Engineer: The target is a HIT domain-containing protein, with this sequence: MQTFLAYARFDLYPVSPGHLLLIPFRHVASFFEATEAEQAALLSLVHDARRLLDEQYAPDGYNIGVNIGAAAGQSVMHLHVHVIPRYQGDMEEPKGGVRGVIPGKRGY

The starting minibinder is: MIFLLKIETLDDGSKQIRLVRIDGDRAQLLASIRGENHMLALDVERPYDNVPDSNVEGAKEISREEFERIYDEIESLI

The two are predicted to dock like this:
Amino acid sequence: MQTFLAYARFDLYPVSPGHLLLIPFRHVASFFEATEAEQAALLSLVHDARRLLDEQYAPDGYNIGVNIGAAAGQSVMHLHVHVIPRYQGDMEEPKGGVRGVIPGKRGY
Amino acid sequence: MIFLLKIETLDDGSKQIRLVRIDGDRAQLLASIRGENHMLALDVERPYDNVPDSNVEGAKEISREEFERIYDEIESLI
């Protein structure tokens, strides 16, 4: 029997076509509470996600991130690493990327 | 109805598996990468015209029984 530490699935409420969630099997809320082996498995999944998403969706870029704690918008207390494909023209002013977690601070 | 399988071993020893079921002008794609302690699978339906060539070129036609066995095995792991 093979035991996996982490897996991936499509987001039920995707931001973009191909939006994936990378998730440890063990119930852990924070990236910082994941073991080193779990963190390594999640990183491997980031690379696998890029490979499959490039092939299936041909995105123009990616945003990768996690929400840790209610102040950062975490609503489900089980760690999800977001891999969000981006497509040329999918928003008017994308400059800033993840800075947009605070909307007034995105632009520069 | 046509069932296709393509398997590639990646440089790190992981297995990339592509399963395609073609039903008229629609296709079901199951693509996965399976490593030592992690697995990713994508299960997508799309028009056959939108199937990436990499999923079909060099693929082996297989039986429905073999397709279903592999499909179920991958889905049971996630």

Analyst: All structures and binding effects here are computed estimates that have not been tested by experiment.

Engineer: R34, on the binder's third strand, hydrogen-bonds to target Q2 and rests against target F4. Is the R34I mutant predicted to be the better binder?

Analyst: Yes, predicted better, so R34I is carried forward. Isoleucine gives up the hydrogen bond but stays against F4, and binder M39 gains contact with target Y7. A nonpolar, beta-branched side chain probably suits both the strand and the neighboring aromatic ring.

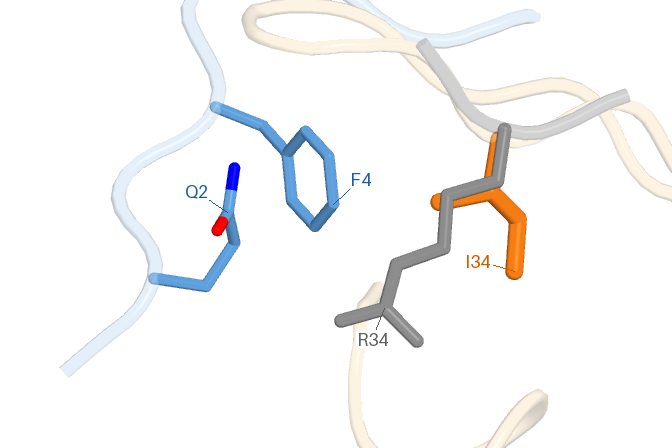
R34I beside target Q2 and F4, with the old side chain in gray, the new one in orange and target residues in blue. Dashes in these pictures mark polar contacts in a single prediction; a bond that most other predictions lack is treated as absent in the text.

Engineer: Binder M39, on strand 4, touches target F4 and Y7, and its backbone pairs with target A6 and A8. Relative to the best design so far, would M39V be expected to raise or lower binding?

Analyst: Raise it, most likely, and M39V is kept. Valine retains those contacts and adds target F25, while binder R46 gains a hydrogen bond to target Q56. Being less flexible than methionine and well suited to strands, valine may steady the pairing between the two backbones.

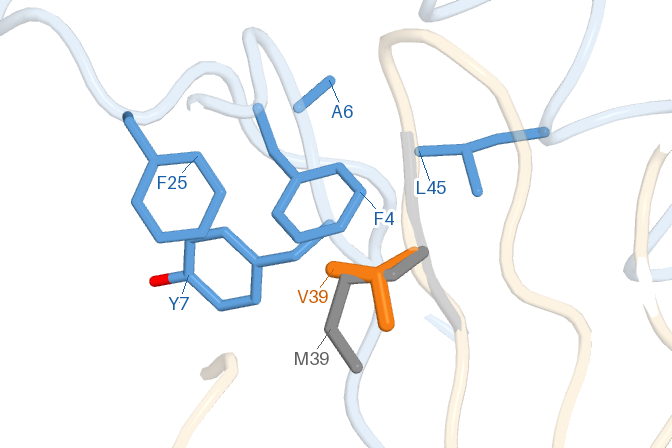
M39V among target F4, A6, Y7, F25 and L45.

Engineer: Binder S32, on strand 3, only grazes target L52. What is your best estimate: does S32E strengthen, weaken or preserve binding?

Analyst: Weakens it greatly, by this estimate, so serine stays. The mutant cannot be placed reliably on the target, leaving no contacts to interpret. One possibility is that the earlier pose would put its negative charge too near the target's nonpolar L52 and acidic E55.

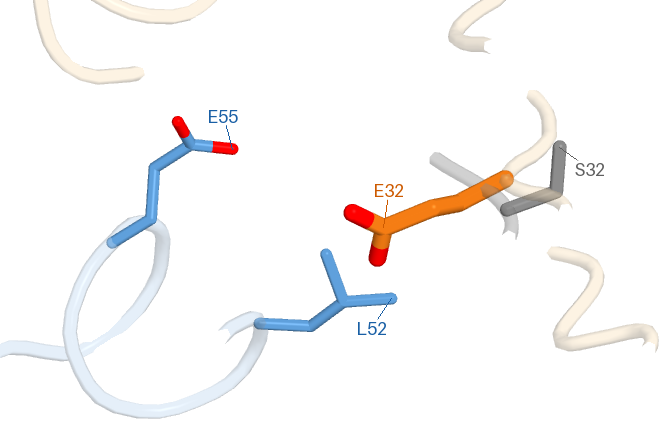
S32E laid onto the earlier design's pose, near target L52 and E55.

Engineer: P52, in a binder loop, leans on target E55. Is P52N predicted to bind better?

Analyst: No, predicted comparable, and proline remains. Asparagine finds no steady partner, and binder S54 loses its hydrogen bond to E55. Binder L40 gains contact with target L45, which may offset the losses.

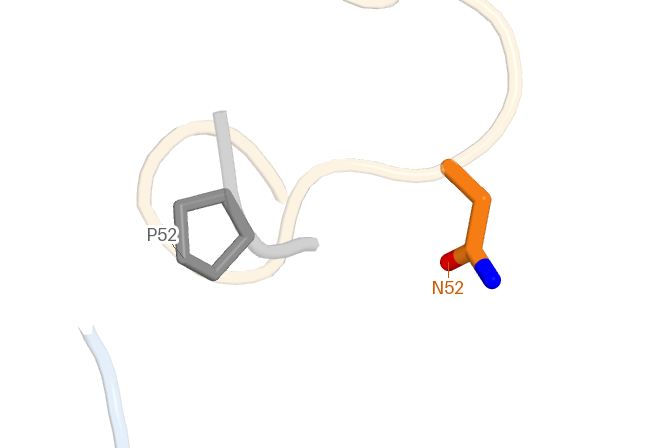
P52N, with the old binder laid onto the new pose and no target residue close enough to draw.

Engineer: L77, in the binder's helix, touches target F4. Would you expect L77I to raise or lower binding?

Analyst: Neither; predicted binding is about the same, so it is not adopted. Isoleucine still meets F4, although binder V39 loses target F25. This contact seems to accept either side-chain shape.

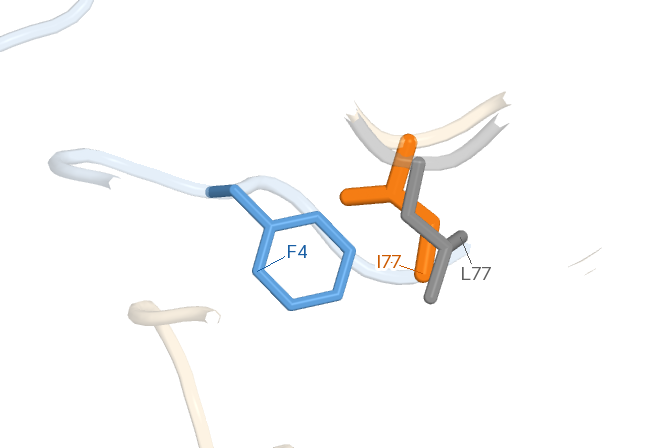
L77I beside target F4.

Engineer: Binder A41, on strand 4, makes only slight contact with target A8. By your estimate, does A41V strengthen, weaken or preserve binding?

Analyst: Strengthens it, by this estimate, and A41V joins R34I+M39V. The backbone of V41 now hydrogen-bonds to that of A8, so valine's preference for strands may help extend the pairing. Elsewhere, binder R18 is no longer close to the like-charged target R51, and binder P52 meets target Q56. Binder L42 loses target L20, and binder R46 loses a hydrogen bond to Q56.

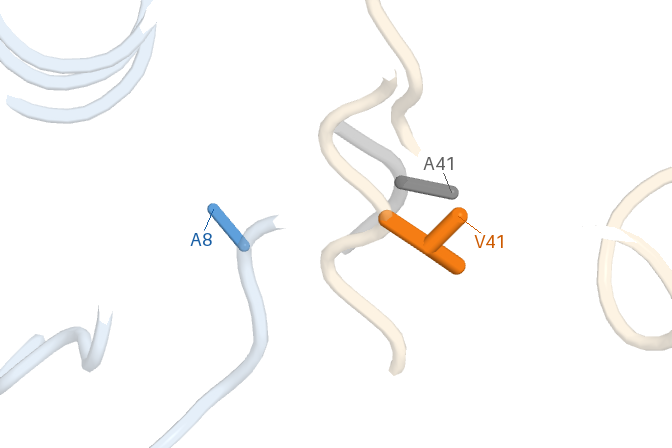
A41V beside target A8.

Engineer: Binder loop residue N37 touches target L5 and shares a backbone hydrogen bond with it. Binder L42, on strand 4, meets target F10, and binder L77 meets target F4. Is N37L+L42E+L77I predicted to be the better binder?

Analyst: No, predicted far worse, and it is dropped. No dependable bound arrangement emerges. L77I alone made little difference earlier, which casts suspicion on the other two. A charge beside F10 could be costly, as could losing asparagine's ability to support tight turns, but this mutant cannot separate them.

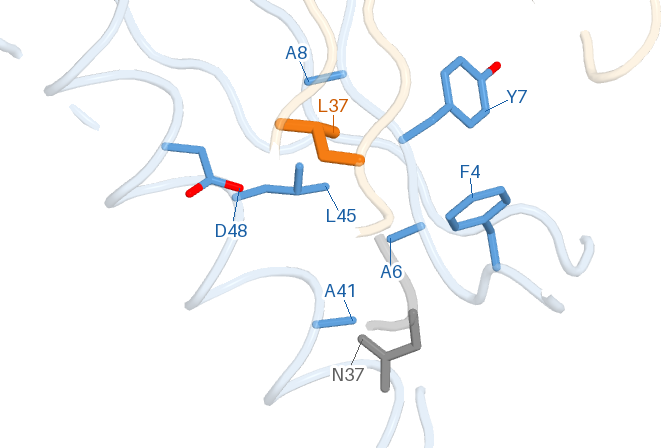
N37L, with the mutant laid onto the earlier design's pose, near target F4, A6, Y7, A8, A41, L45 and D48.

Engineer: On binder strand 3, A31 just brushes target L52 and Q56, while I33 lies against target D48, R51 and L52. Binder L42 touches target F10. Would A31R+I33V+L42E be expected to raise or lower binding?

Analyst: Lower it sharply, the prediction says, so none is kept. Binder R31 reaches L52 and forms a salt bridge with target E55, and binder E42 touches F10 and L52 and hydrogen-bonds to Q56. But binder V33 retains only D48, and binder L40 loses target A49. Thinner packing and a carboxylate among nonpolar residues plausibly outweigh the new polar bonds, though no single mutation can be blamed.

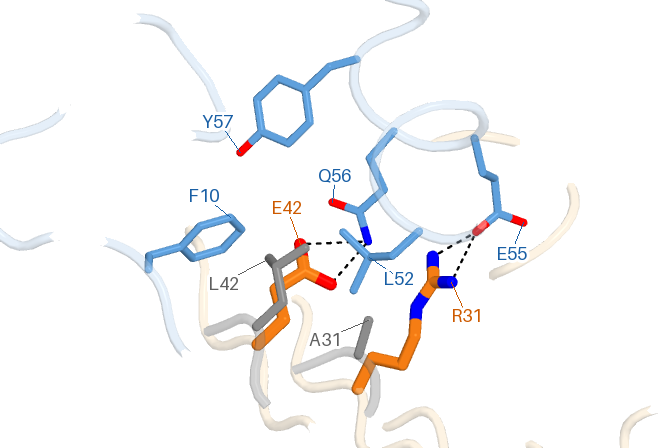
L42E and A31R with target F10, L52, E55, Q56 and Y57.

Engineer: Binder I33 spans target D48, R51 and L52, while binder N37 and V41 make backbone bonds to target L5 and A8, respectively. What do you estimate I33N+N37V+V41W does to binding?

Analyst: Weakens it greatly, by this estimate, and the best design so far stands. Binder V37 keeps the L5 contacts, but N33 hardly reaches target D48 and W41 loses the bond to target A8. Binder L10 also comes away from R51. Lost packing against the target helix and disturbed strand pairing may both contribute.

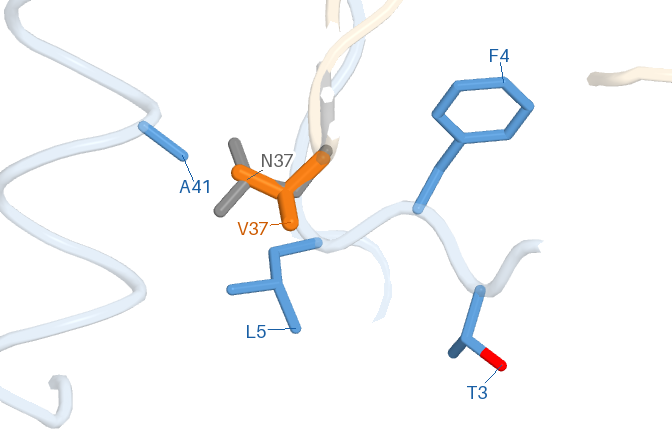
N37V with target T3, F4, L5 and A41.

Engineer: N55, in a binder loop, hydrogen-bonds to target Q56. Is N55K predicted to bind better?

Analyst: No, predicted far worse, so asparagine stays. Lysine lies along target E55 and Q56 with neither that hydrogen bond nor a salt bridge. Binder L42 and V44 gain nonpolar contacts, but the backbone bond from binder V41 to target A8 disappears. The short amide may help set the binder's position in a way that a long, charged side chain cannot.

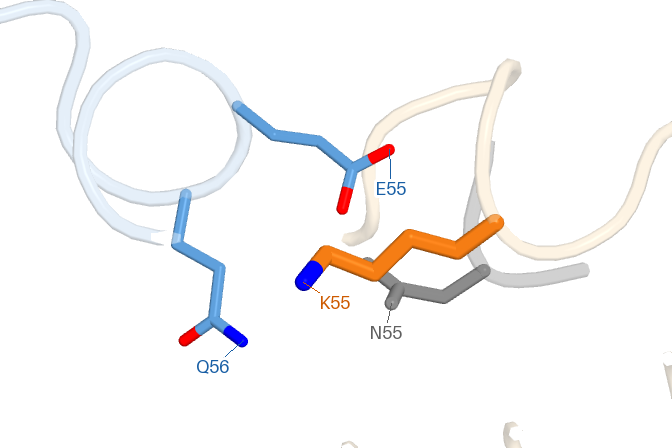
N55K beside target E55 and Q56.

Engineer: Binder P52 now rests against target Q56. Would P52Q be expected to raise or lower binding?

Analyst: Lower it, most likely, so it is set aside. Glutamine still touches Q56 and hydrogen-bonds to its backbone, and binder R46 gains a hydrogen bond to target Y57. These contacts do not explain the decline; perhaps the loop benefits from proline's rigidity, although asparagine was tolerated there earlier.

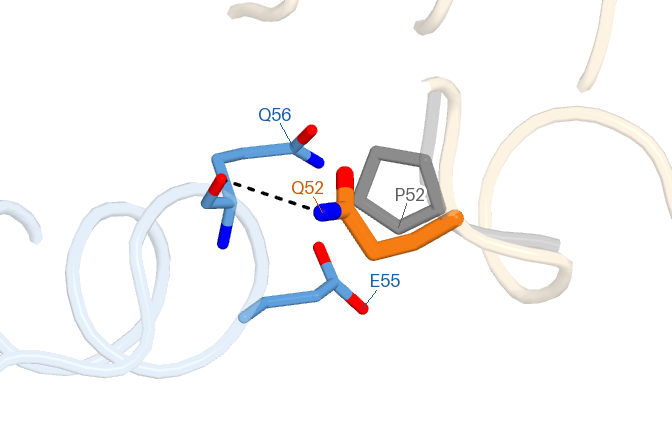
P52Q beside target E55 and Q56.

Engineer: Binder V41 pairs through its backbone with target A8. Would you estimate that V41R strengthens, weakens or preserves binding?

Analyst: Weakens it, by this estimate, and valine remains. Arginine loses the backbone bond and scarcely contacts A8, while binder R18 again approaches the like-charged target R51. Alanine and tryptophan also lacked that bond, which suggests that valine holds this part of the strand in a better shape for pairing.

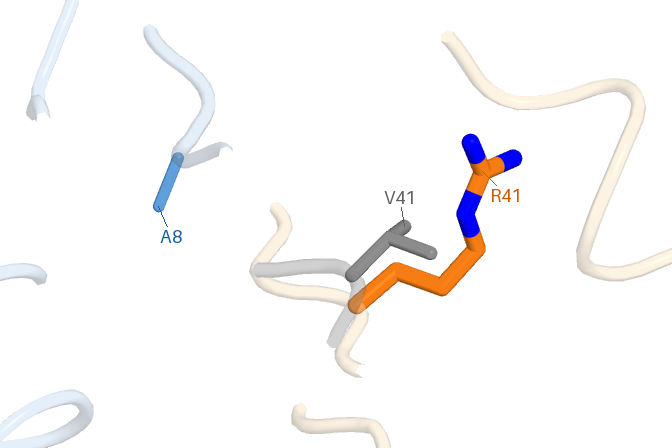
V41R beside target A8.

Engineer: Binder I33 sits against D48, R51 and L52 of the target helix. Is I33M predicted to be the better binder?

Analyst: No, predicted far worse, so isoleucine is retained. Methionine reaches the same residues, so its own contacts do not explain the drop. However, binder V41 loses its bond to target A8, and binder Q16 and S54 lose interactions with target E55. Isoleucine's particular shape may seat the whole binder better.

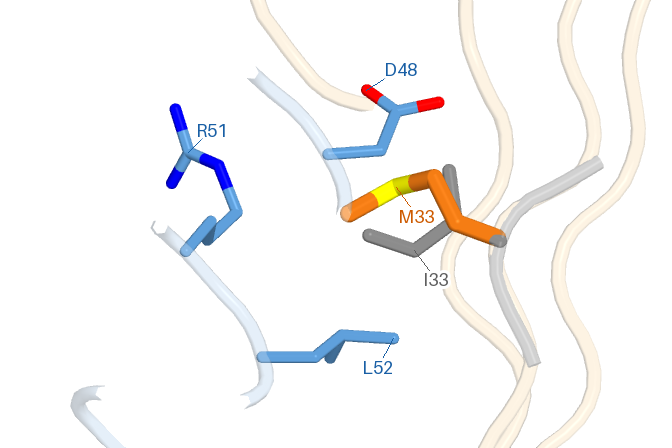
I33M with target D48, R51 and L52.

Engineer: Binder A31 is only just in reach of target L52 and Q56. Relative to the best design so far, should A31I raise or lower predicted binding?

Analyst: Raise it, most likely, and A31I is carried forward. Isoleucine settles against both residues, probably filling space that alanine leaves empty. Binder L42 gains target L20 and L52, and binder V44 gains target F10. Binder L40 loses L52, and the hydrogen bond from binder Q16 to target E55 goes too, so that bond appears dispensable.

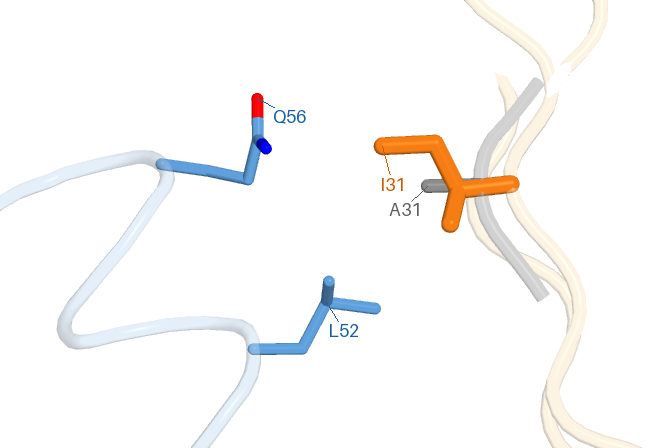
A31I beside target L52 and Q56.

Engineer: Binder Q16, on strand 2, now merely skims target L52. On binder strand 4, L42 contacts target F10, L20 and L52, and V44 contacts F10. What is your estimate for binding with Q16L+L42M+V44E?

Analyst: Stronger, by this estimate, and all three are kept. Binder L16 remains marginal to L52, M42 keeps leucine's partners and adds target Q56, and E44 stays against F10 while hydrogen-bonding to target Y57. Binder L40 regains L52, and binder L77 gains contact with target F4. Methionine's reach and glutamate's polar tip may both help, but the credit cannot be divided.

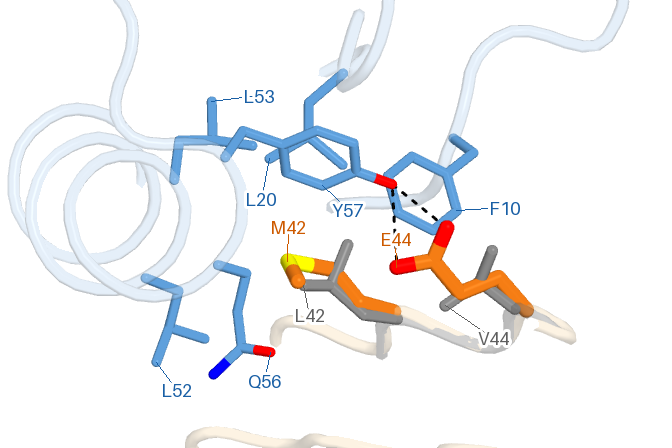
L42M and V44E with target F10, L20, L52, L53, Q56 and Y57.

Engineer: Binder L77 lies against target F4. Is L77Y predicted to bind better?

Analyst: No, predicted comparable, so leucine stays. Tyrosine also meets F4, while binder G35 loses its backbone hydrogen bond to target Q2 and binder V39 loses target F25. As with isoleucine, the position appears tolerant, and an aromatic ring brings no evident advantage.

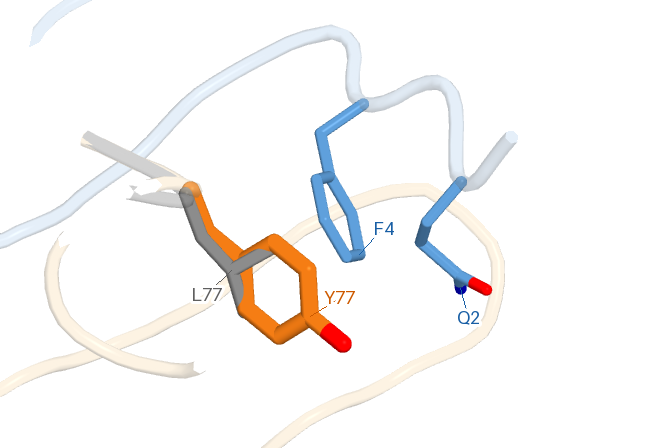
L77Y beside target Q2 and F4.

Engineer: Which design comes out best overall?

Analyst: The one carrying Q16L+A31I+R34I+M39V+A41V+L42M+V44E, which is predicted to bind far better than the start and has a confidently modeled interface. Its sequence is: MIFLLKIETLDDGSKLIRLVRIDGDRAQLLISIIGENHVLVMDEERPYDNVPDSNVEGAKEISREEFERIYDEIESLI

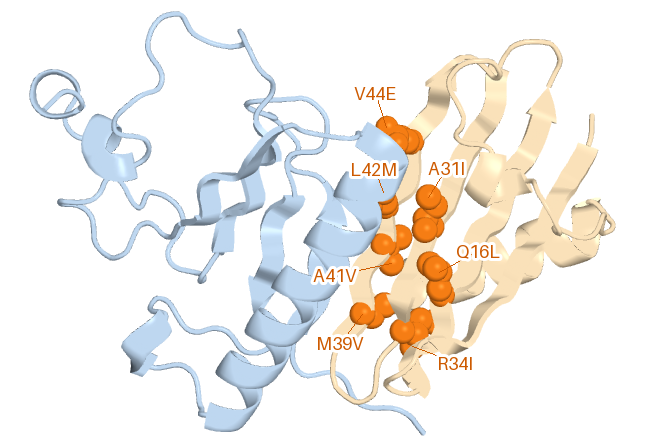
The whole final complex, with the target in pale blue, the binder in pale orange and side chains that differ from the start as orange spheres.

Engineer: What does this target want from a binder?

Analyst: The predictions favor backbone pairing with target L5, A6 and A8, made by binder N37 and compact, beta-branched valines at 39 and 41. They also favor nonpolar side chains around that pairing: binder I34 against target F4, and binder I31, I33, L40 and M42 around target L52, with M42 extending to target F10 and L20. Polar contacts complete the modeled interface, with binder H38 bonding to target D48, binder R18 and S54 to target E55, binder R46 and N55 to target Q56, and binder E44 to target Y57.

On the binder, they favor keeping isoleucine at 33 and asparagine at 55, while position 77 accepts leucine, isoleucine or tyrosine. They argue against glutamate at 32, arginine at 41 and glutamine at 52. Glutamate at 42 and tryptophan at 41 also look unfavorable, though that evidence comes only from combined mutations.